The target is a glutaredoxin from unclassified Cyanobacteriota.

Target sequence: MTTTTDPQALEAEILSEITTHKICAFTKGSKAMPRCGFTMQLKQFFDNLGYPYEFVDVLENMEKRDKLSQMTNWPTLPKVFIGGKFYGDTDILDEMVANGDLETLLKATFDGEAPAQS

Starting nanobody, numbered sequentially along the chain: QVQLVESGGRLVQTGGSLRLSCAASGDTISTYIMGWFRQAPGKEREFVAAITRRTGKTYYADSVAGRFTISRDNAKNTVALQMNSLKPEDTAIYYCAAFEPGASPLGFNYWGQGTQVTVSS

Backbone model:
Amino acid sequence: MTTTTDPQALEAEILSEITTHKICAFTKGSKAMPRCGFTMQLKQFFDNLGYPYEFVDVLENMEKRDKLSQMTNWPTLPKVFIGGKFYGDTDILDEMVANGDLETLLKATFDGEAPAQS
Amino acid sequence: QVQLVESGGRLVQTGGSLRLSCAASGDTISTYIMGWFRQAPGKEREFVAAITRRTGKTYYADSVAGRFTISRDNAKNTVALQMNSLKPEDTAIYYCAAFEPGASPLGFNYWGQGTQVTVSS
Repeated sequence: MTTTTDPQALEAEILSEITTHKICAFTKGSKAMPRCGFTMQLKQFFDNLGYPYEFVDVLENMEKRDKLSQMTNWPTLPKVFIGGKFYGDTDILDEMVANGDLETLLKATFDGEAPAQS
Repeated sequence: QVQLVESGGRLVQTGGSLRLSCAASGDTISTYIMGWFRQAPGKEREFVAAITRRTGKTYYADSVAGRFTISRDNAKNTVALQMNSLKPEDTAIYYCAAFEPGASPLGFNYWGQGTQVTVSS
């Protein structure tokens, strides 16, 4: 884990994380230890979907949280990236579930591969 | 792509009300999360309010919660900000902005030119 003292290094770290993982969320708490109700909800949501995903815990990293907010101009956590693109928070994802857009997006993002659940 | 033009900014007294409007052209706002930001002299641009594209869920900065109301009218292709109980610290240039989820790694990336709101004591 790199230090966060250089703003360009911090931006490069964030860009690496969102491109390395097809689903990457910046969260309060990790997958193993969620620290916020929204993080827990997001974990349960993605666990049920069965696609690989990663959480990057930024609860104690105010510089990284500020940089993410600057990059996205979006005020809340979690911040969800799919295929390197920003999709907002849990509530915006929920709107995509309701209309079927998320399923379409995930199939495209994983090259049509079915999720690993059941 | 989408172009945004704000209007309605003017001088008002402390405690007064003002309604800002944002007209969009070149694209419909129906696929965008719409927002308002503001920038006071010598300060960084700050988030004010946002409204989602499907359910109309609203977000507000703590400093304006309970006083400001964002709304959207997809048929008229407009967004509004109703500002009540105005304070001198609300003095700023107000910018309309648009965010298309999944279009880029950036959130809000379409911006208007701004409209000046001045609140006198």

Every structure and outcome here is a model's prediction about the interface, and none comes from a lab measurement.

## Mutant 1: Y59G

The binder's Y59, in CDR2, lies against target loop residues W74, T76 and D89 and hydrogen-bonds to D89. Should it become glycine, recognition of the target is predicted to deteriorate sharply.

The model no longer places the binder with confidence, so new contacts cannot be read. Losing both the ring and its hydroxyl probably removes a major anchor. The starting design remains the parent.

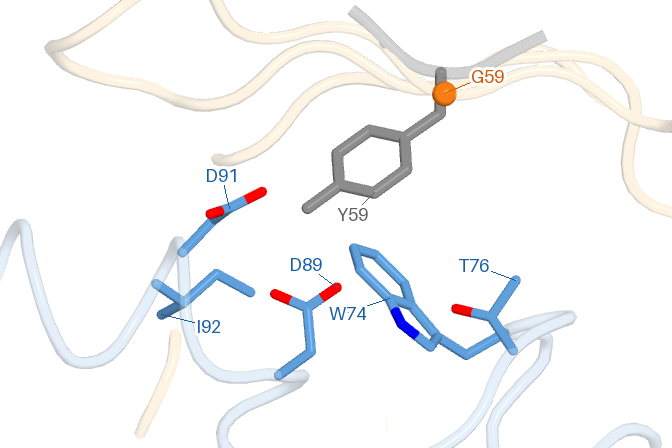
Y59G beside target W74, T76 and D89, with the old side chain gray, the new one orange and target residues blue. In every panel, a dashed line is a polar contact in that particular model; the text counts only contacts that most of the models share.

## Mutant 2: K57Y

K57, also in the binder's CDR2, rests against the target's helical D91 and forms a salt bridge with it. With K57Y in place, predicted binding falls.

Tyrosine still touches D91, but a neutral ring cannot pair with its charge. The missing salt bridge is the likely cost, and the parent keeps lysine.

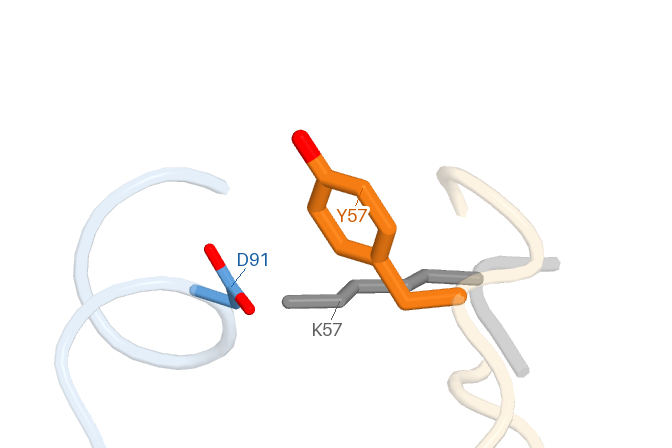
K57Y next to target D91.

## Mutant 3: Y59N

Asparagine, small and polar, replaces the binder tyrosine that spans target W74, T76 and D89. Carrying Y59N, the nanobody is predicted to be a weaker binder than the parent.

N59 only grazes target T76, and a new contact between binder L106 and target M71 does not compensate. Asparagine can form hydrogen bonds, but it seems too short to reach D89 or cover W74. The substitution is dropped.

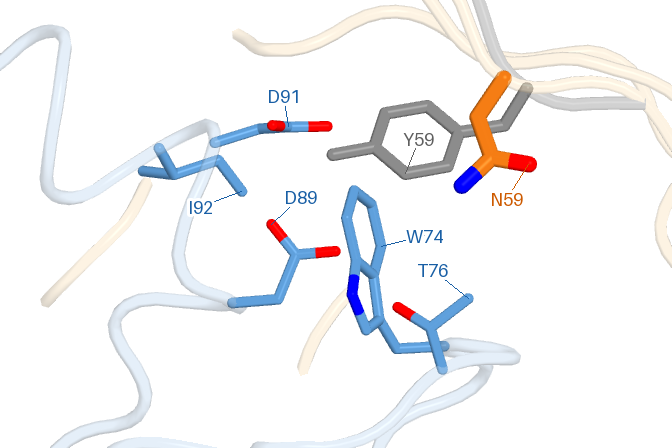
Y59N with target W74, T76 and D89.

## Mutant 4: Y59P

Proline now takes the place of binder Y59, the partner of target W74, T76 and D89. Should Y59P be made, recognition is expected to deteriorate greatly.

P59 makes no lasting contact. Binder L106 picks up target M71, but CDR3 loosens otherwise: F99 leaves target G88, while S104 and G107 lose backbone hydrogen bonds to target F86 and T72. Proline lacks the aromatic ring and may also distort the local backbone, shifting how the whole binder sits. Tyrosine stays.

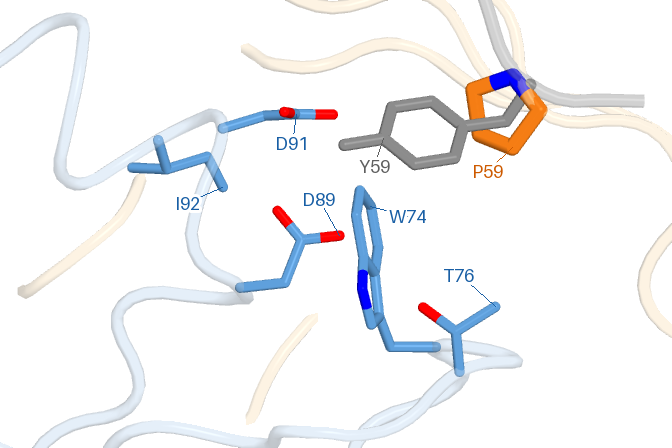
Y59P near target W74, T76 and D89.

## Mutant 5: F99L

The binder's F99, in CDR3, nestles against target W74 and the strand residues F86 and G88. With leucine in its place, modelled binding falls steeply.

L99 keeps only the contact with F86. Hydrophobicity alone appears insufficient, as the branched side chain does not bridge loop and strand the way the flat ring does. The parent is unchanged.

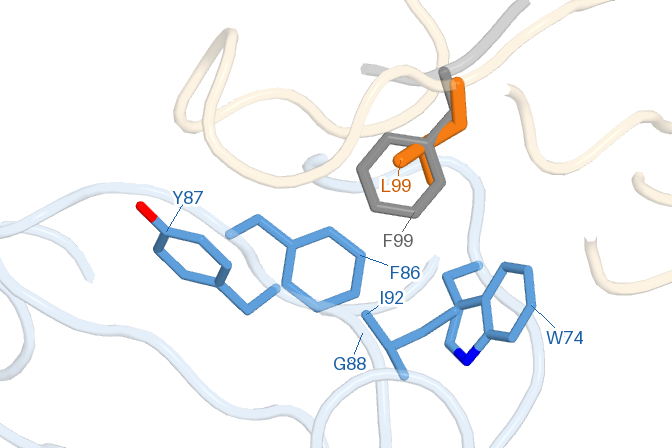
F99L among target W74, F86 and G88.

## Mutant 6: I33V

I33, in the binder's CDR1, makes nonpolar contact with target W74 and I92. Carrying I33V, which removes one methyl group, the nanobody is predicted to be a stronger binder than the parent.

Valine touches the same residues, so the contacts do not explain the gain. A smaller side chain may simply fit between them more comfortably. This mutant becomes the parent.

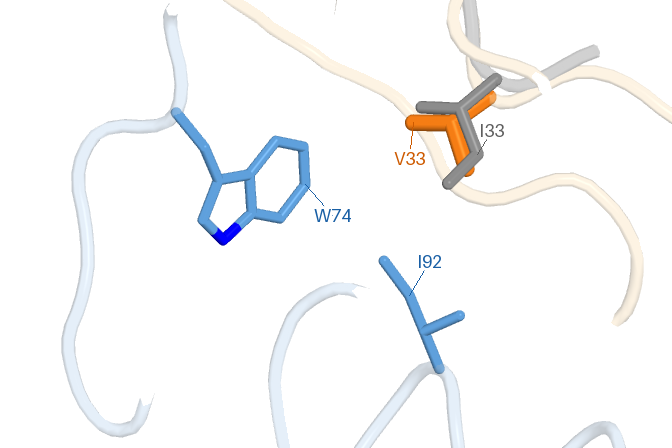
I33V against target W74 and I92.

## Mutant 7: P105I

P105, in the binder's CDR3, brushes target I18, T72, F81, G84, K85 and F86 without settling against any. Should it become isoleucine, recognition is predicted to improve.

I105 makes a firm nonpolar contact with I18, on a target helix. That contact may help, but so may freeing the loop from proline's rigid backbone, and this mutant cannot separate the two. The parent now carries I33V/P105I.

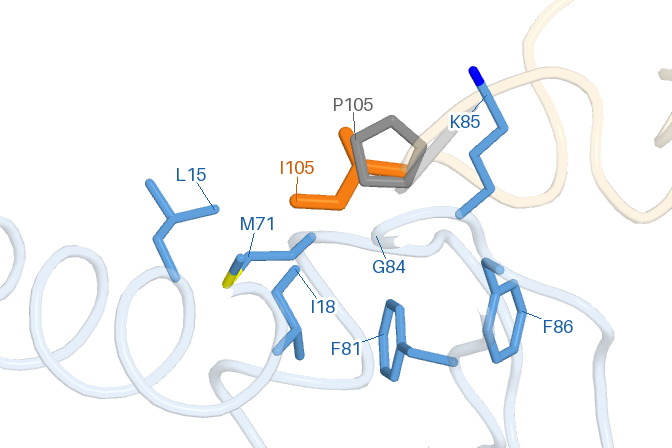
P105I with target I18, F81, K85 and F86.

## Mutant 8: T55R

The binder's T55, in CDR2, sits against target E95 and hydrogen-bonds to it through both side chain and backbone. With T55R in place, computed binding stays about level.

Arginine retains the backbone bond and the packing, and trades the hydroxyl's hydrogen bond for a salt bridge to target D94. The exchange looks even, suggesting that this acidic stretch accepts either partner. The parent keeps threonine.

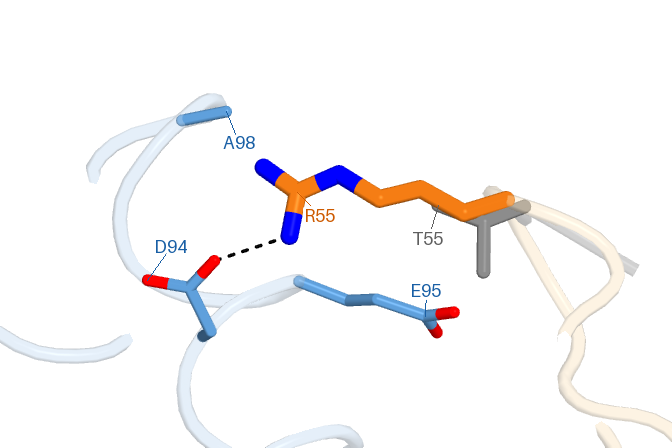
T55R beside target D94 and E95.

## Mutant 9: S104E

S104, in the binder's CDR3, forms a main-chain hydrogen bond with the backbone of target F86. Carrying S104E, the nanobody is predicted to bind more weakly than the parent.

The backbone bond survives, and glutamate forms no salt bridge despite the nearby target K85. Binder L106 gains contact with target T72 and N73, while binder W111 loses N73. These shifts hint that a larger side chain unsettles the loop, though the cause is unclear. Serine is retained.

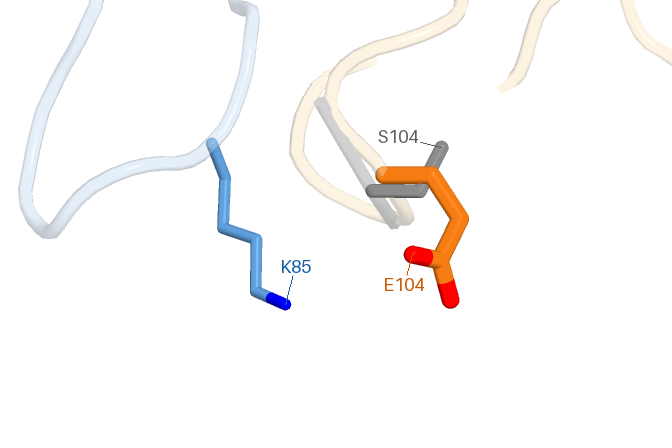
S104E near target K85.

## Mutant 10: N109G

The binder's N109, late in CDR3, has no persistent contact with the target. Should N109G be made, recognition is expected to continue essentially unaltered.

Glycine likewise stays clear of the target, and a new contact between binder F99 and target I92 brings no evident benefit. This side chain probably contributes little to the interface. The substitution is not carried forward.

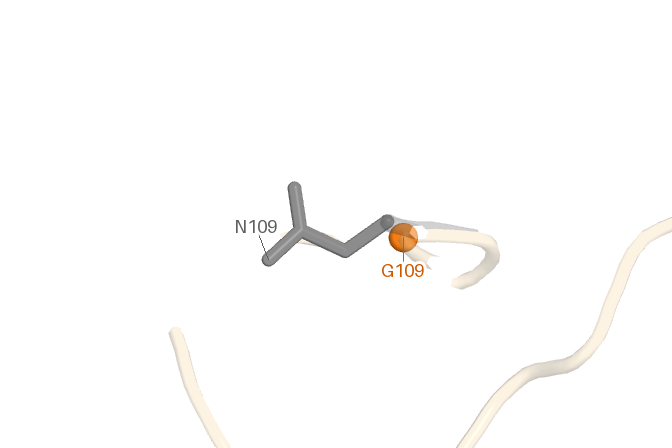
N109G, with no target residue close enough to draw.

## Mutant 11: F99G

Glycine replaces binder F99, whose ring meets target W74, F86 and G88. With F99G in place, predicted binding falls sharply.

G99 has no stable contact, and the losses spread: binder V33 leaves target I92, and binder T55 loses its hydrogen bonds to target E95. The ring apparently both fills the center of the interface and helps seat the other loops. The parent stands.

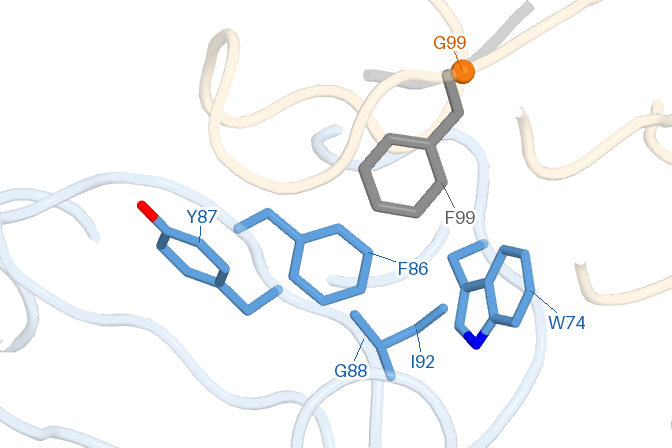
F99G with target W74, F86, G88 and I92.

## Mutant 12: T52I

T52, in the binder's CDR2, donates a hydrogen bond to target E95. Carrying T52I, the nanobody is modelled as a weaker binder than the parent.

Isoleucine presses against target D91, I92 and E95 but cannot make that bond. Binder Y32 gains contacts with target E95, M96 and N99, yet binder V33 loses target I92, A50 loses W74, and R54 loses a backbone bond to E95. A bulkier nonpolar group beside two carboxylates probably pushes the binder into a poorer fit, despite the added contacts. Threonine stays.

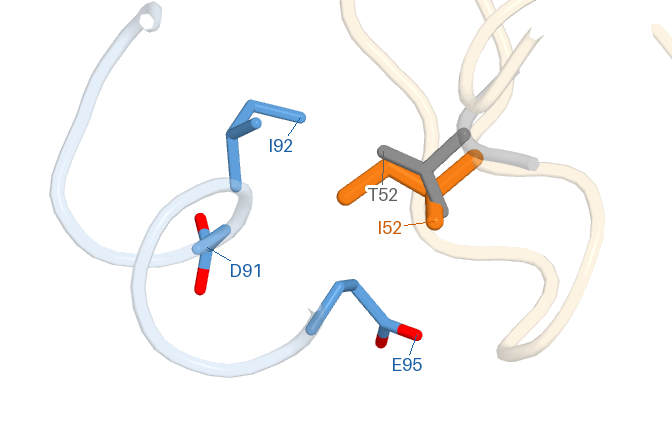
T52I against target D91, I92 and E95.

## Mutant 13: F99Y

This substitution adds a hydroxyl to binder F99, the ring lying against target W74, F86 and G88. Should F99Y be made, recognition is predicted to deteriorate severely.

Y99 still meets W74 and F86 but loses G88, and its hydroxyl finds no hydrogen bond on the target. The site probably has no room for a buried polar group. With leucine and glycine also faring badly, it seems closely matched to phenylalanine, which is kept.

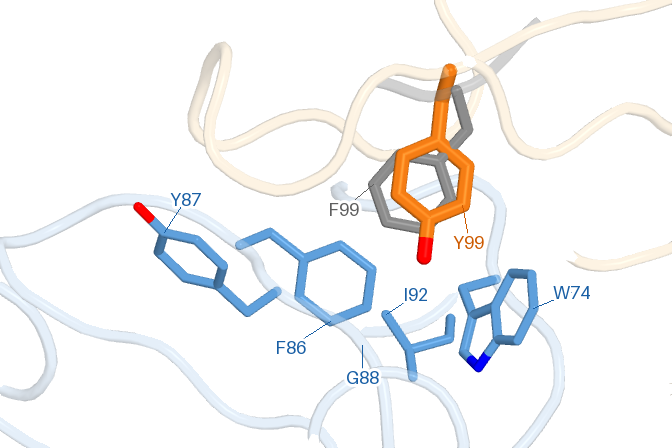
F99Y among target W74, F86 and G88.

## Mutant 14: K57D

Aspartate reverses the charge of binder K57, the salt-bridge partner of target D91. With K57D in place, computed binding falls.

D57 puts a negative charge close to D91. The binder adjusts, with R53 and Y59 gaining hydrogen bonds to target E95 and D91, F99 reaching target I92, and T55 losing its packing against E95. Since neutral tyrosine also does worse here, the lost salt bridge is the likely common cause, perhaps compounded by repulsion. Lysine remains.

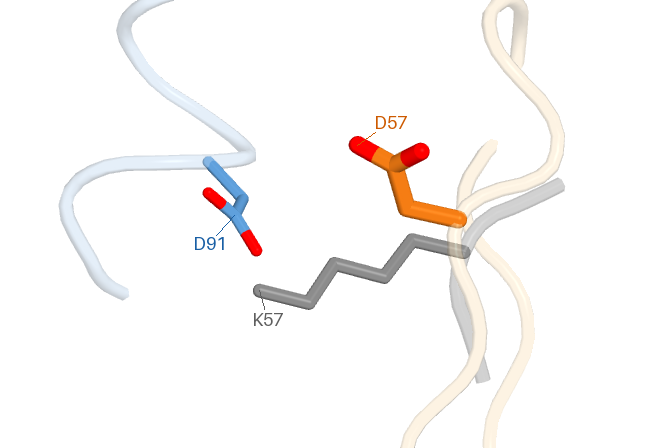
K57D facing target D91.

## Mutant 15: G107F

G107, in the binder's CDR3, hydrogen-bonds backbone to backbone with target T72, at the end of a helix. Carrying G107F, the nanobody is predicted to be a far weaker binder than the parent.

The model finds no reliable arrangement for the complex. Glycine probably lets the two main chains approach closely, or allows a turn that other residues adopt poorly, and a phenyl ring would hinder either. The mutant is discarded.

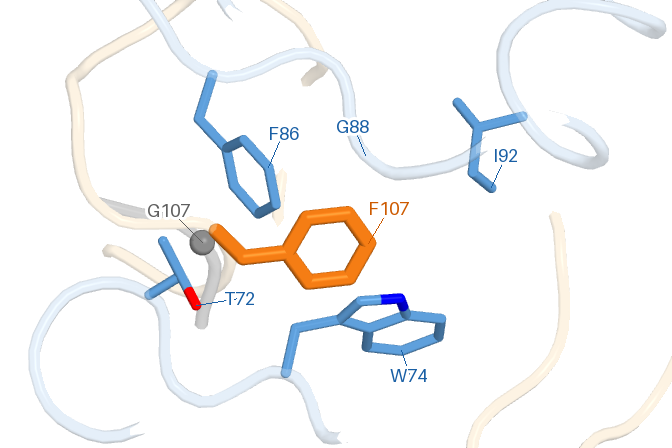
G107F near target T72, W74 and F86.

## Mutant 16: I105E

The binder's I105 leans on target I18, and glutamate replaces it with a charged side chain. Should I105E be made, recognition is predicted to continue much as before.

E105 only skims target L15, I18, T72, F81, G84, K85 and F86. Firm contact with I18 therefore seems dispensable, and the earlier gain at this position may owe more to removing proline than to adding isoleucine. The parent keeps I105.

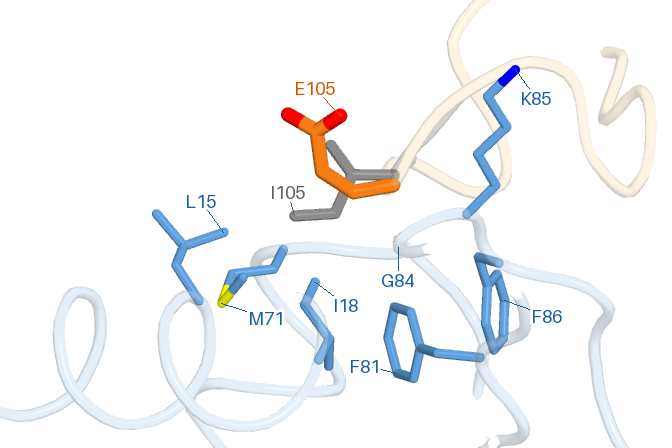
I105E with target L15, I18, F81 and K85.

## Mutant 17: S104Y

Tyrosine replaces binder S104, which holds target F86 through a backbone hydrogen bond. With S104Y in place, modelled binding falls.

The bond persists and binder L106 gains target M71, but the ring adds no contact of its own. The contacts give no clear cause. Because glutamate also does worse, a small side chain may best support this part of the loop, and serine stays.

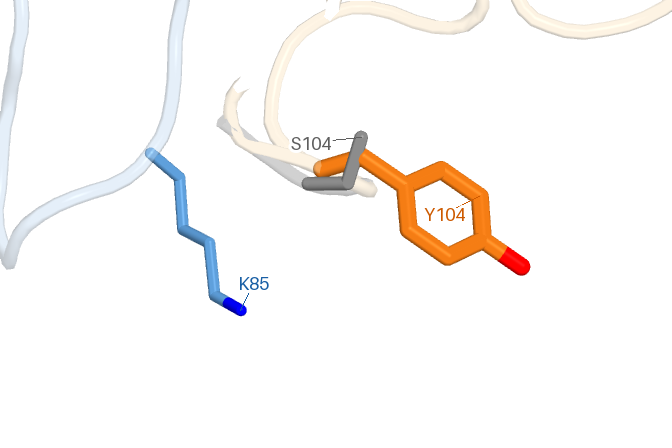
S104Y near target K85.

## Mutant 18: G107L

Leucine replaces binder G107, whose main chain bonds to that of target T72. Carrying G107L, the nanobody is expected to bind far more weakly than the parent.

As with phenylalanine, the placement of the binder becomes uncertain. Aliphatic and aromatic side chains fare alike, which points to a need for glycine's small size or backbone freedom. The parent is retained.

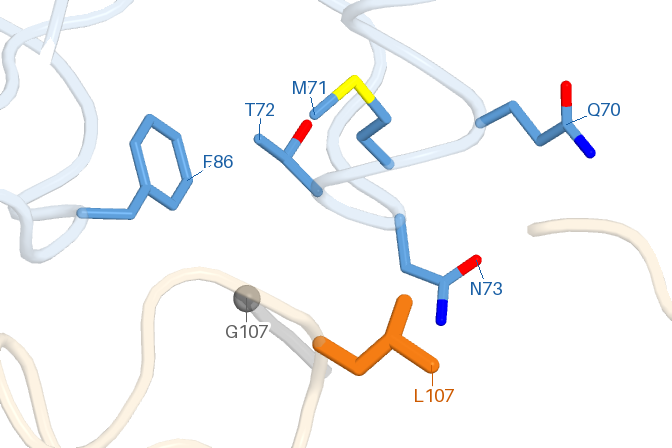
G107L beside target M71, T72 and N73.

## What the predictions favor

The best design is I33V/P105I, which has a confidently modelled interface and is predicted to bind better than the starting nanobody.

Final sequence: QVQLVESGGRLVQTGGSLRLSCAASGDTISTYVMGWFRQAPGKEREFVAAITRRTGKTYYADSVAGRFTISRDNAKNTVALQMNSLKPEDTAIYYCAAFEPGASILGFNYWGQGTQVTVSS

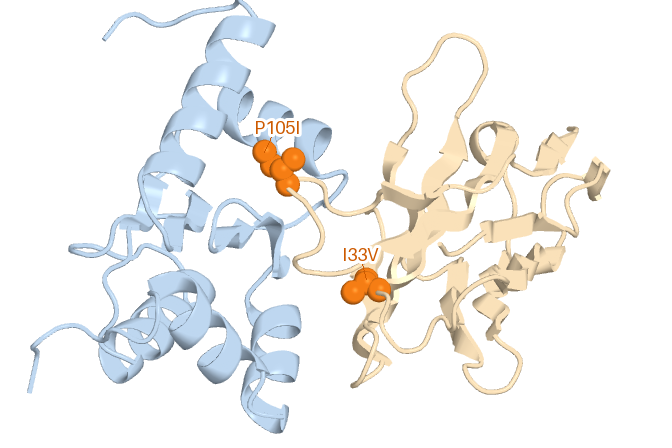
The final complex, with the target pale blue, the binder pale orange and the I33V/P105I side chains as orange spheres.

The predictions favor aromatic rings around target W74. Binder position 99 needs phenylalanine to span W74, F86 and G88, and position 59 needs tyrosine to cover W74 and T76 while bonding to D89. Valine suits position 33, against target W74 and I92, better than isoleucine. Binder F37, F47, A50, F108 and W111 also line the target's N73 to P75 loop, but are untested.

The acidic helix bearing target D91 and E95 favors positive charges and hydrogen-bond donors on CDR2: lysine at 57, threonine at 52, and threonine or arginine at 55. CDR3 grips the main chain of target F86 and T72, and does best with serine at 104 and glycine at 107. Position 105 accepts isoleucine or glutamate, and 109 tolerates glycine.

The changes predicted to hurt, and so to avoid, are shrinking either aromatic anchor, adding a hydroxyl at 99, removing the positive charge at 57, placing nonpolar bulk at 52, returning proline to 105, and putting large side chains at 104 or 107.